# A minibinder at the sheet edge and helices of a heme utilization protein

The target is a heme iron utilization protein from cyanobacteria (Cyanophyceae). Its site combines the edge of a β-sheet, which pairs with a strand of the 63-residue binder, and a histidine-rich helical surface, which meets the binder's third helix.

Target sequence: MTDSPDVTPELVAPNDFPTEVSARICRHMNQDHSDAVLLYAQGLAGLRTATAATLEAIDCEGMDLVVWEEAQQTAIRIEFQTPLSGPEAAHHHLVDLVQAARQQLTTP

Starting binder: SRARARLAKYPNYKYIKANANLPTAAEKLSPRYLAYYYLYLIFFYKDFDKKKYEKYKKLYKAL

The predicted pose of the binder on its target:
Amino acid sequence: MTDSPDVTPELVAPNDFPTEVSARICRHMNQDHSDAVLLYAQGLAGLRTATAATLEAIDCEGMDLVVWEEAQQTAIRIEFQTPLSGPEAAHHHLVDLVQAARQQLTTP
Amino acid sequence: SRARARLAKYPNYKYIKANANLPTAAEKLSPRYLAYYYLYLIFFYKDFDKKKYEKYKKLYKAL
């Protein structure tokens, strides 16, 4: 006859995406992989006329981009197919998405 | 969350589900994929985490 509280003490790894880590990932992508960020906008979001994009935030469920098409700016959120387990998974997934976006754009 | 709301100068986000074919487990074992991934991490950690920077440099050299 035990009380079975549904408080799940799931030991969450320390904060899956601390604000500092999200900002560093975004800075890295925008500074060193700006071509990849544009590919996400073009290939994953279907904004094929996009000429530039910036990664504004990332969390376990998706990423936020600001995208330029001609003289117009559009904010989008691209949701991941499966929530990420943490920052290391984010690095893997961001690399996976570059290749997936390229395939979307080169497949007839 | 509250920081994200404060950054919501674009209150009408367009929500898009990523609907693309991810690389297979076999493709992720390829030297081409691993080279890209390790280089990503090398430059990500370069002036941030020396231990991880050296780890991924070693892995990259071993390809």

All structures and outcomes here are computed predictions, not measurements, and real binding may differ. Each variant is made from the running best, initially the starting binder. Residues belong to the binder unless marked as the target's.

## The sheet edge and the third helix

R4M/Y10F changes R4, a first-helix residue without a steady target contact, and Y10, a loop residue lying against target V66, Q73 and A75. The variant ranks far lower than the start. No reliable complex is predicted, so contacts cannot show whether the lost charge or the lost hydroxyl matters.

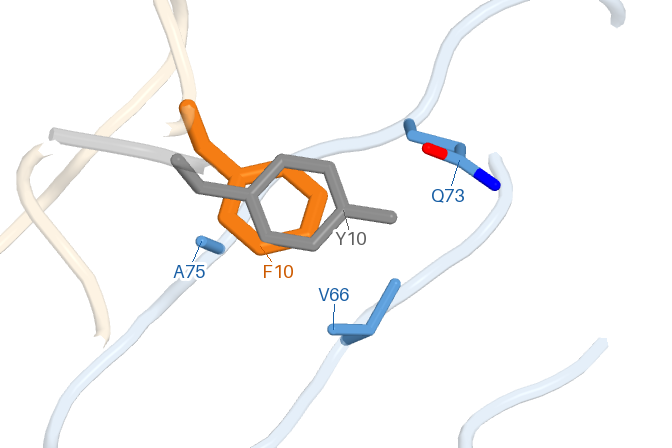
Y10F beside target V66, Q73 and A75, with the old side chain gray, the new one orange and target residues blue. These views use one predicted model apiece and draw its polar contacts as dashes; the text follows the consensus of the predictions, so the two can differ.

In A20R/F44S, the loop residue A20 starts against target A100 and Q104, with a backbone hydrogen bond to target Q81. F44, in the third helix, sits among target R24, I25, H28 and H91. Predicted binding is greatly reduced, and the binder's placement becomes uncertain. Serine may leave a cavity, or arginine may crowd the loop.

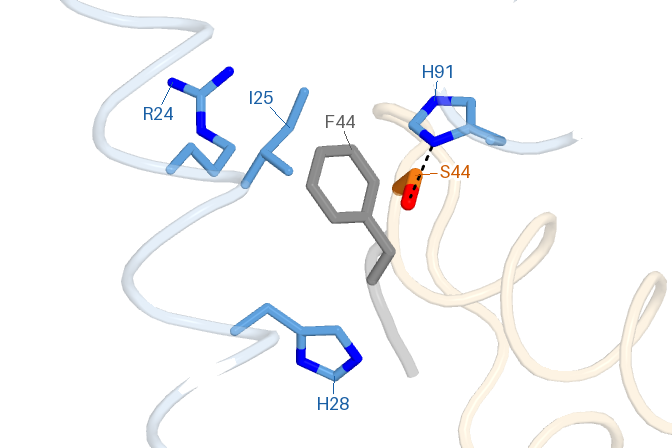
F44S among target R24, I25, H28 and H91.

K14V/L41H alters the strand residue K14, which touches target T74 and pairs its backbone with target A75 and R77, and the third-helix residue L41, which meets target H91. It scores far below the start, with no dependable docking. A shorter strand side chain or a more polar helix face could be responsible.

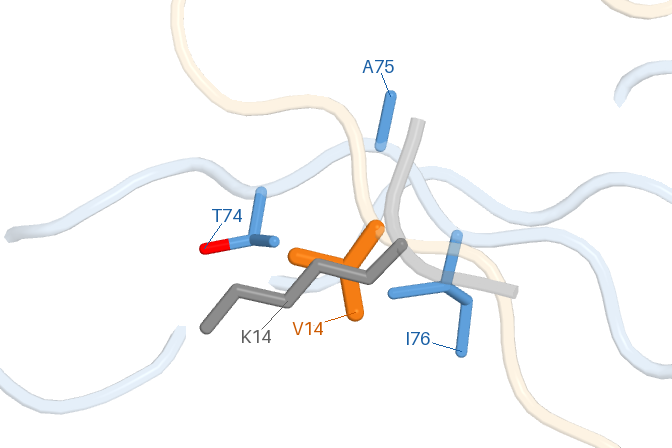
K14V beside target T74, A75 and I76.

Y45F/F48G involves Y45, which grazes target E88 and H91 from the third helix, and F48, which rests on target R24 from the following loop. The pair ranks far worse and yields no settled complex. Glycine's removal of the ring against the arginine is a plausible cause.

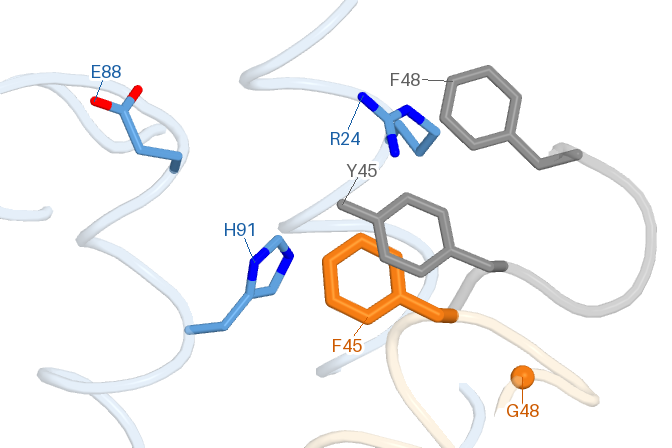
Y45F and F48G with target R24, E88 and H91.

Y13S/K28R replaces a strand tyrosine lying on target A75 and R77, and a second-helix lysine salt-bridged to target D96. Predicted binding is improved, and both swaps enter the running best. R28 preserves the salt bridge, while S13 touches only target A75. Y10 loses target Q73, and R6 approaches the like-charged target R77, so the contacts do not readily explain the gain.

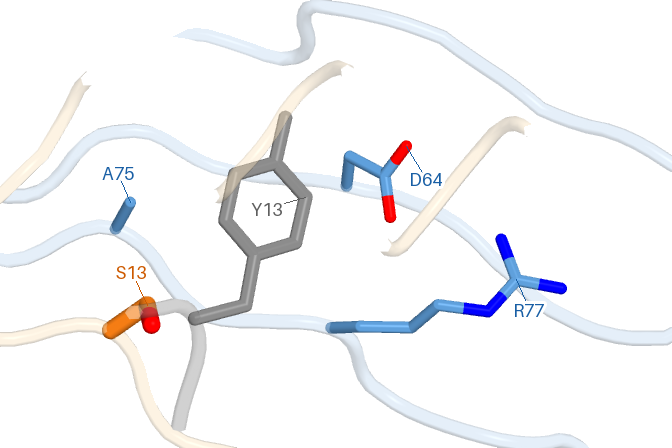
Y13S near target D64, A75 and R77.

S13D/I16L stays within the strand, where S13 touches target A75, and I16 touches target A45 while pairing with the backbone of target R77 and E79. This variant ranks lower than the running best. L16 retains those contacts, but D13 hardly reaches target A75. Both new residues favor strands less than their predecessors, which may contribute.

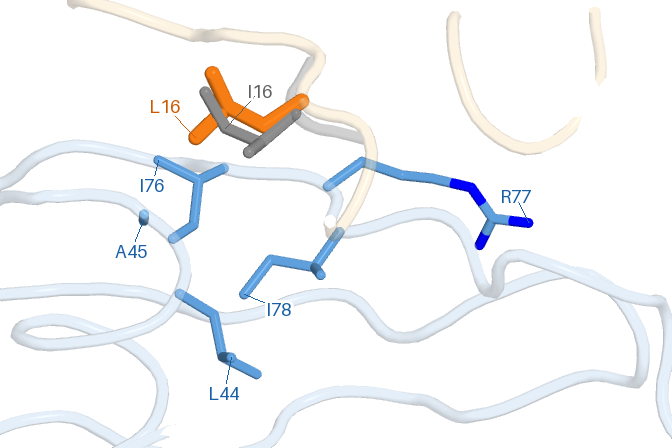
I16L beside target L44, A45, I76, R77 and I78.

## The loops and the rim

N21W/F43L changes two peripheral residues: the loop's N21 brushes target A100, and the third helix's F43 brushes target H28 and D32. The result is expected to be a weaker binder. W21 skims target A100, Q103, Q104 and T107, and L43 remains marginal. The tryptophan may add exposed hydrophobic surface without finding a pocket.

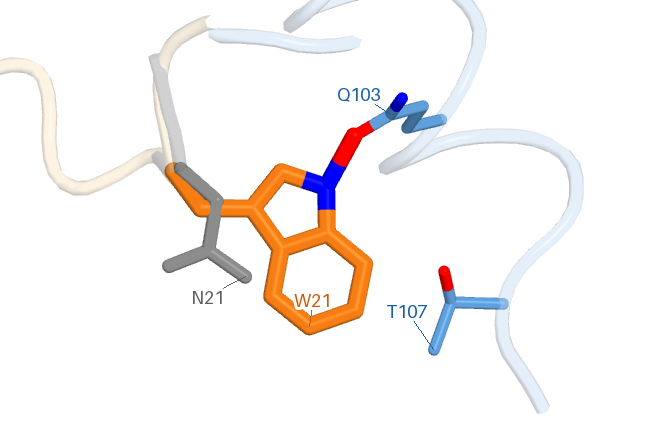
N21W near target Q103 and T107.

P23D/F48Y swaps two loop residues, P23 against target D96 and Q99, and F48 against target R24. It scores far below the running best and cannot be placed reliably. Aspartate may repel target D96 and loosen a loop that proline stiffened, although the added hydroxyl could also matter.

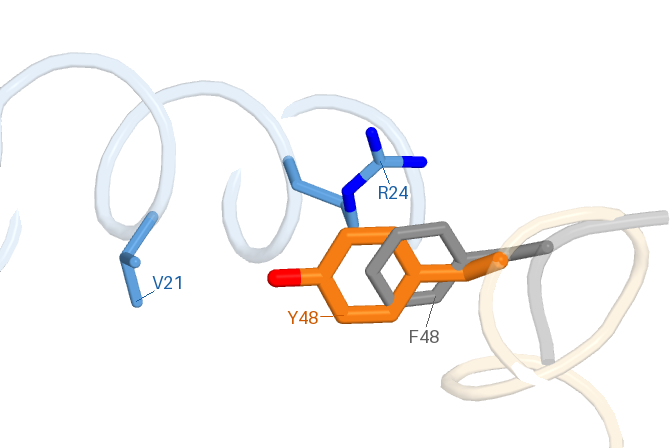
F48Y, laid onto the earlier design's pose, near target V21 and R24.

L7I/F48R pairs a change at L7, which reaches from the first helix to target A75, I76 and R77, with another at the ring on target R24. Predicted binding is sharply reduced. I7 keeps its partners, whereas R48 sets a positive charge against target R24, suggesting repulsion. Elsewhere, S13 loses target A75, and Y40 loses its backbone hydrogen bond to target H28.

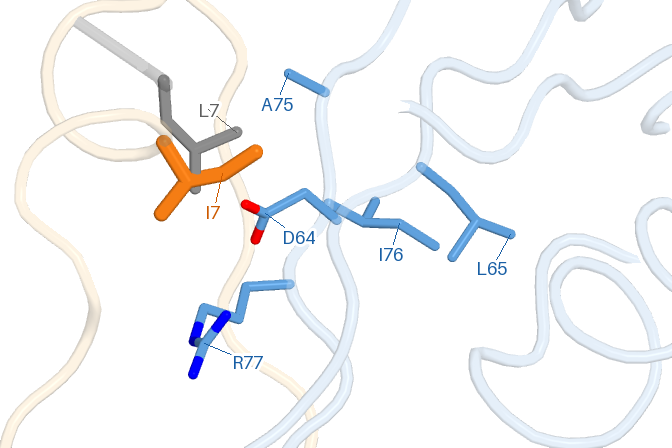
L7I beside target D64, A75, I76 and R77.

## The histidine-rich surface

S13I/F44N replaces the serine on target A75 and the ring among target R24, I25, H28 and H91. The variant ranks far worse. I13 extends to target I76 and R77, while N44 hydrogen-bonds to target R24 and touches target H28 but gives up target I25 and H91. Y37 also loses target H91. The new contacts probably cannot repay the lost aromatic packing.

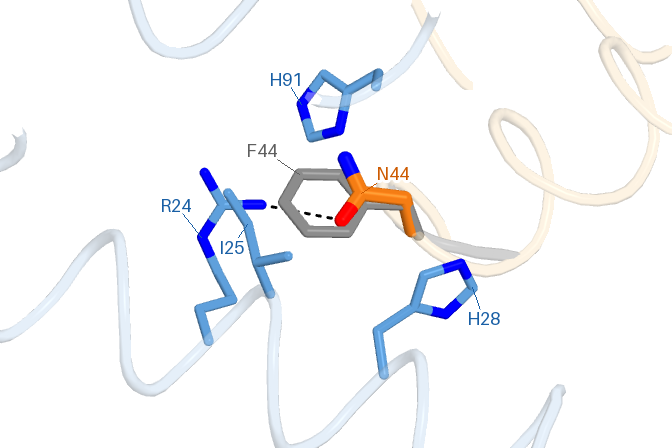
F44N among target R24, I25, H28 and H91.

S13Y/Y40F restores tyrosine beside target A75 and removes the hydroxyl of Y40. That third-helix residue nestles among target H28, M29, H33, H91 and V95, with hydrogen bonds to target H28 and H91. The pair ranks far lower. F40 loses both bonds and its packing against target H28, and Y13 only grazes target A75. The hydroxyl plausibly anchors the ring among the histidines.

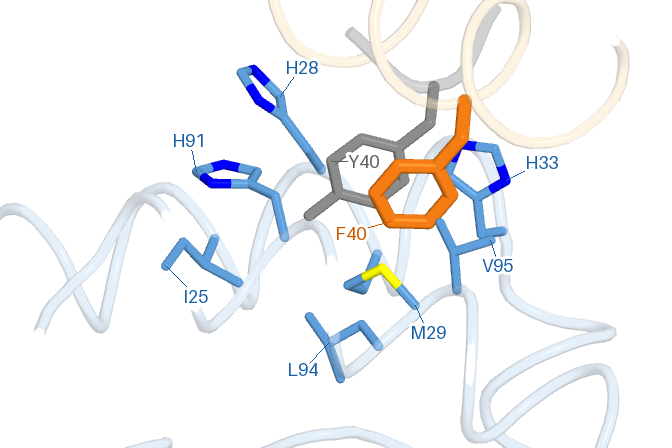
Y40F among target H28, M29, H33, H91 and V95.

L22R/Y40L changes the same enclosed tyrosine and a loop leucine resting on target H93. A much weaker binder is expected. L40 retains only target H33 and H91, without hydrogen bonds, and R22 makes only glancing contacts. Lost packing at either position may outweigh new interactions, including a salt bridge from R2 to target D16.

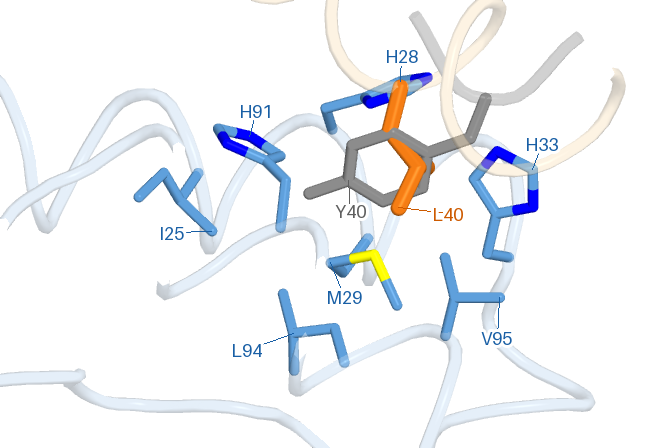
Y40L among target H28, M29, H33, H91 and V95.

## Across both halves of the site

Y10F/F48G combines two earlier swaps, at loop residues touching target V66 and A75, and target R24, respectively. It scores far below the running best, with no trustworthy arrangement of the chains. Neither swap is tested alone, so their shares remain unknown.

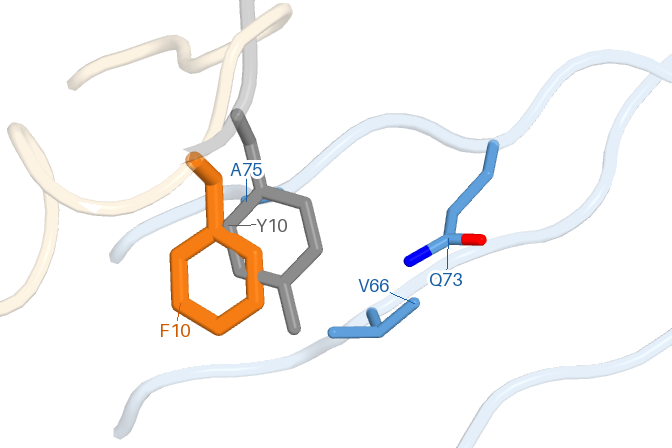
Y10F beside target V66, Q73 and A75.

I16R/Y45E puts charges at I16, on the paired strand against target A45, and at Y45, which skims target H91. Predicted binding is greatly reduced, and no clear binding mode emerges. Arginine may be poorly suited to the nonpolar patch around target A45.

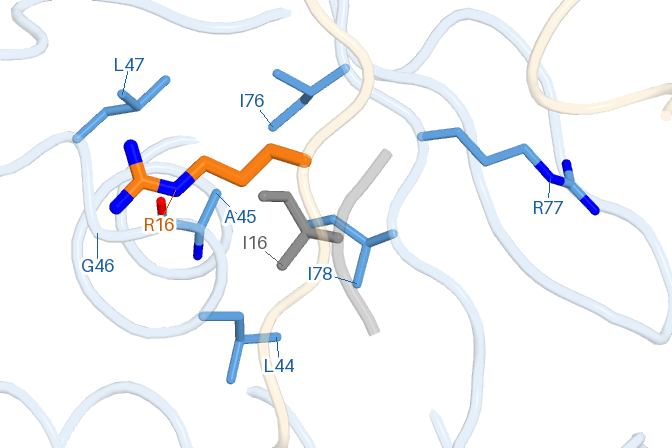
I16R, laid onto the earlier design's pose, near target A45, L47, I76 and I78.

Y40I/F48K replaces the tyrosine bonded to target H28 and H91 and the phenylalanine on target R24. The variant ranks far worse. I40 contacts only target M29 and H91, K48 scarcely reaches target V21 and R24, and F44 loses target R24 and H28. Removing both rings appears to shift how the helix sits.

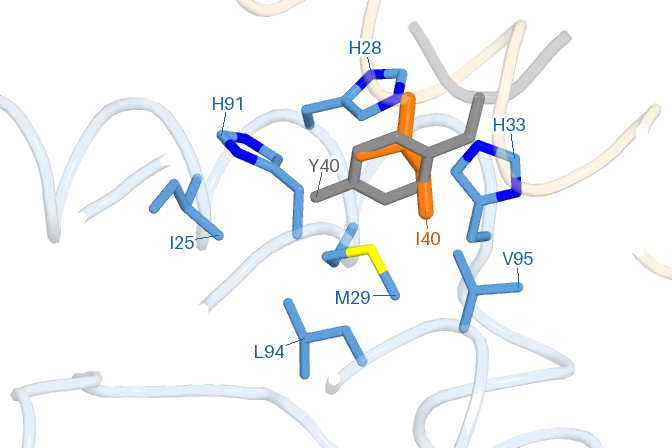
Y40I among target H28, M29, H33, H91 and V95.

K14V/F44K changes the lysine lying along target T74 and I76 and the ring among target R24, I25, H28 and H91. It ranks far lower, and the complex is poorly defined. K44 would bring a like charge near target R24, though valine, present in an earlier low-ranking pair, may also contribute.

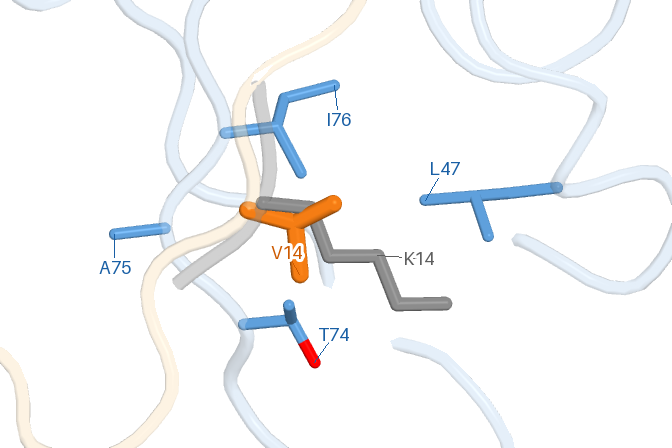
K14V near target L47, T74, A75 and I76.

## The first helix and the strand's flanks

R2K/L7D alters the first helix, where R2 touches target N15 and L7 covers target A75, I76 and R77. This is expected to be a far weaker binder. K2 makes only faint contacts, D7 has no steady partner, and K14 loses target T74. A short, charged aspartate probably cannot replace leucine's nonpolar cover of the sheet.

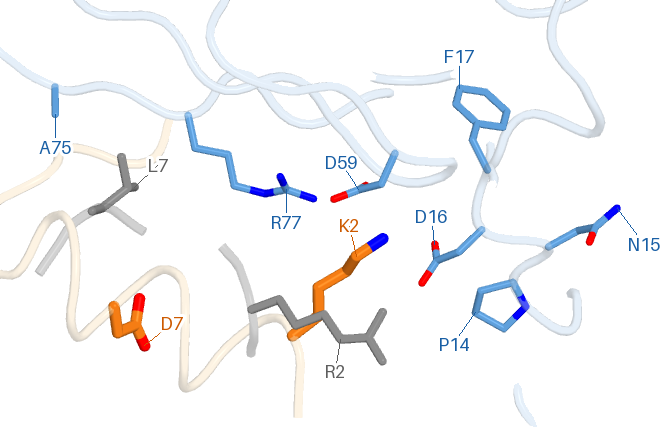
R2K and L7D with target N15, D16, F17, A75 and R77.

K14M/A18L changes the lysine against target T74 and I76, and A18, just beyond the strand, which makes backbone hydrogen bonds to target E79 and Q81. The variant scores above the running best, and both swaps are kept. M14 adds target L47, while L18 fits against target L44, I78, F80, Q81 and L97. Backbone pairing survives, although the hydrogen bond from position 18 to target Q81 goes. Greater hydrophobic burial is the likely benefit, but neither swap can be credited alone.

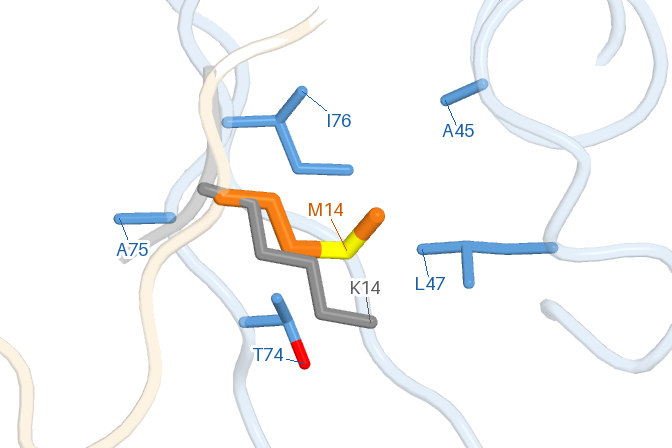
K14M beside target A45, L47, T74, A75 and I76.

## The assembled interface

The overall best design carries Y13S/K14M/A18L/K28R. It ranks far higher than the start, and its interface is predicted with confidence.

Final binder: SRARARLAKYPNSMYIKLNANLPTAAERLSPRYLAYYYLYLIFFYKDFDKKKYEKYKKLYKAL

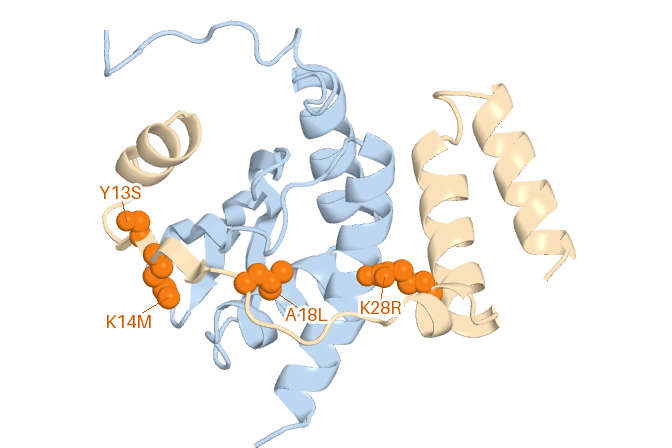
The final complex, with the target pale blue, the binder pale orange and side chains that differ from the start as orange spheres.

Because every variant contains two swaps, preferences at single positions are inferences. At the sheet edge, the predictions favor backbone pairing with target A75, R77 and E79, flanked by nonpolar side chains: leucine at 7 and 18, methionine at 14 and isoleucine at 16. They also favor retaining Y10, while a small serine suffices at 13.

On the helical surface, they favor a hydrogen-bonding tyrosine at 40 between target H28 and H91, and phenylalanines at 44 and 48 beside target R24. Y33, Y36 and Y37, never varied, surround target V95, and a positive residue at 28 pairs with target D96.

The predictions disfavor variants that remove the rings at 40, 44 or 48, put charges at the packing positions 7, 16 or 22, or bring like charges beside target R24 or D96.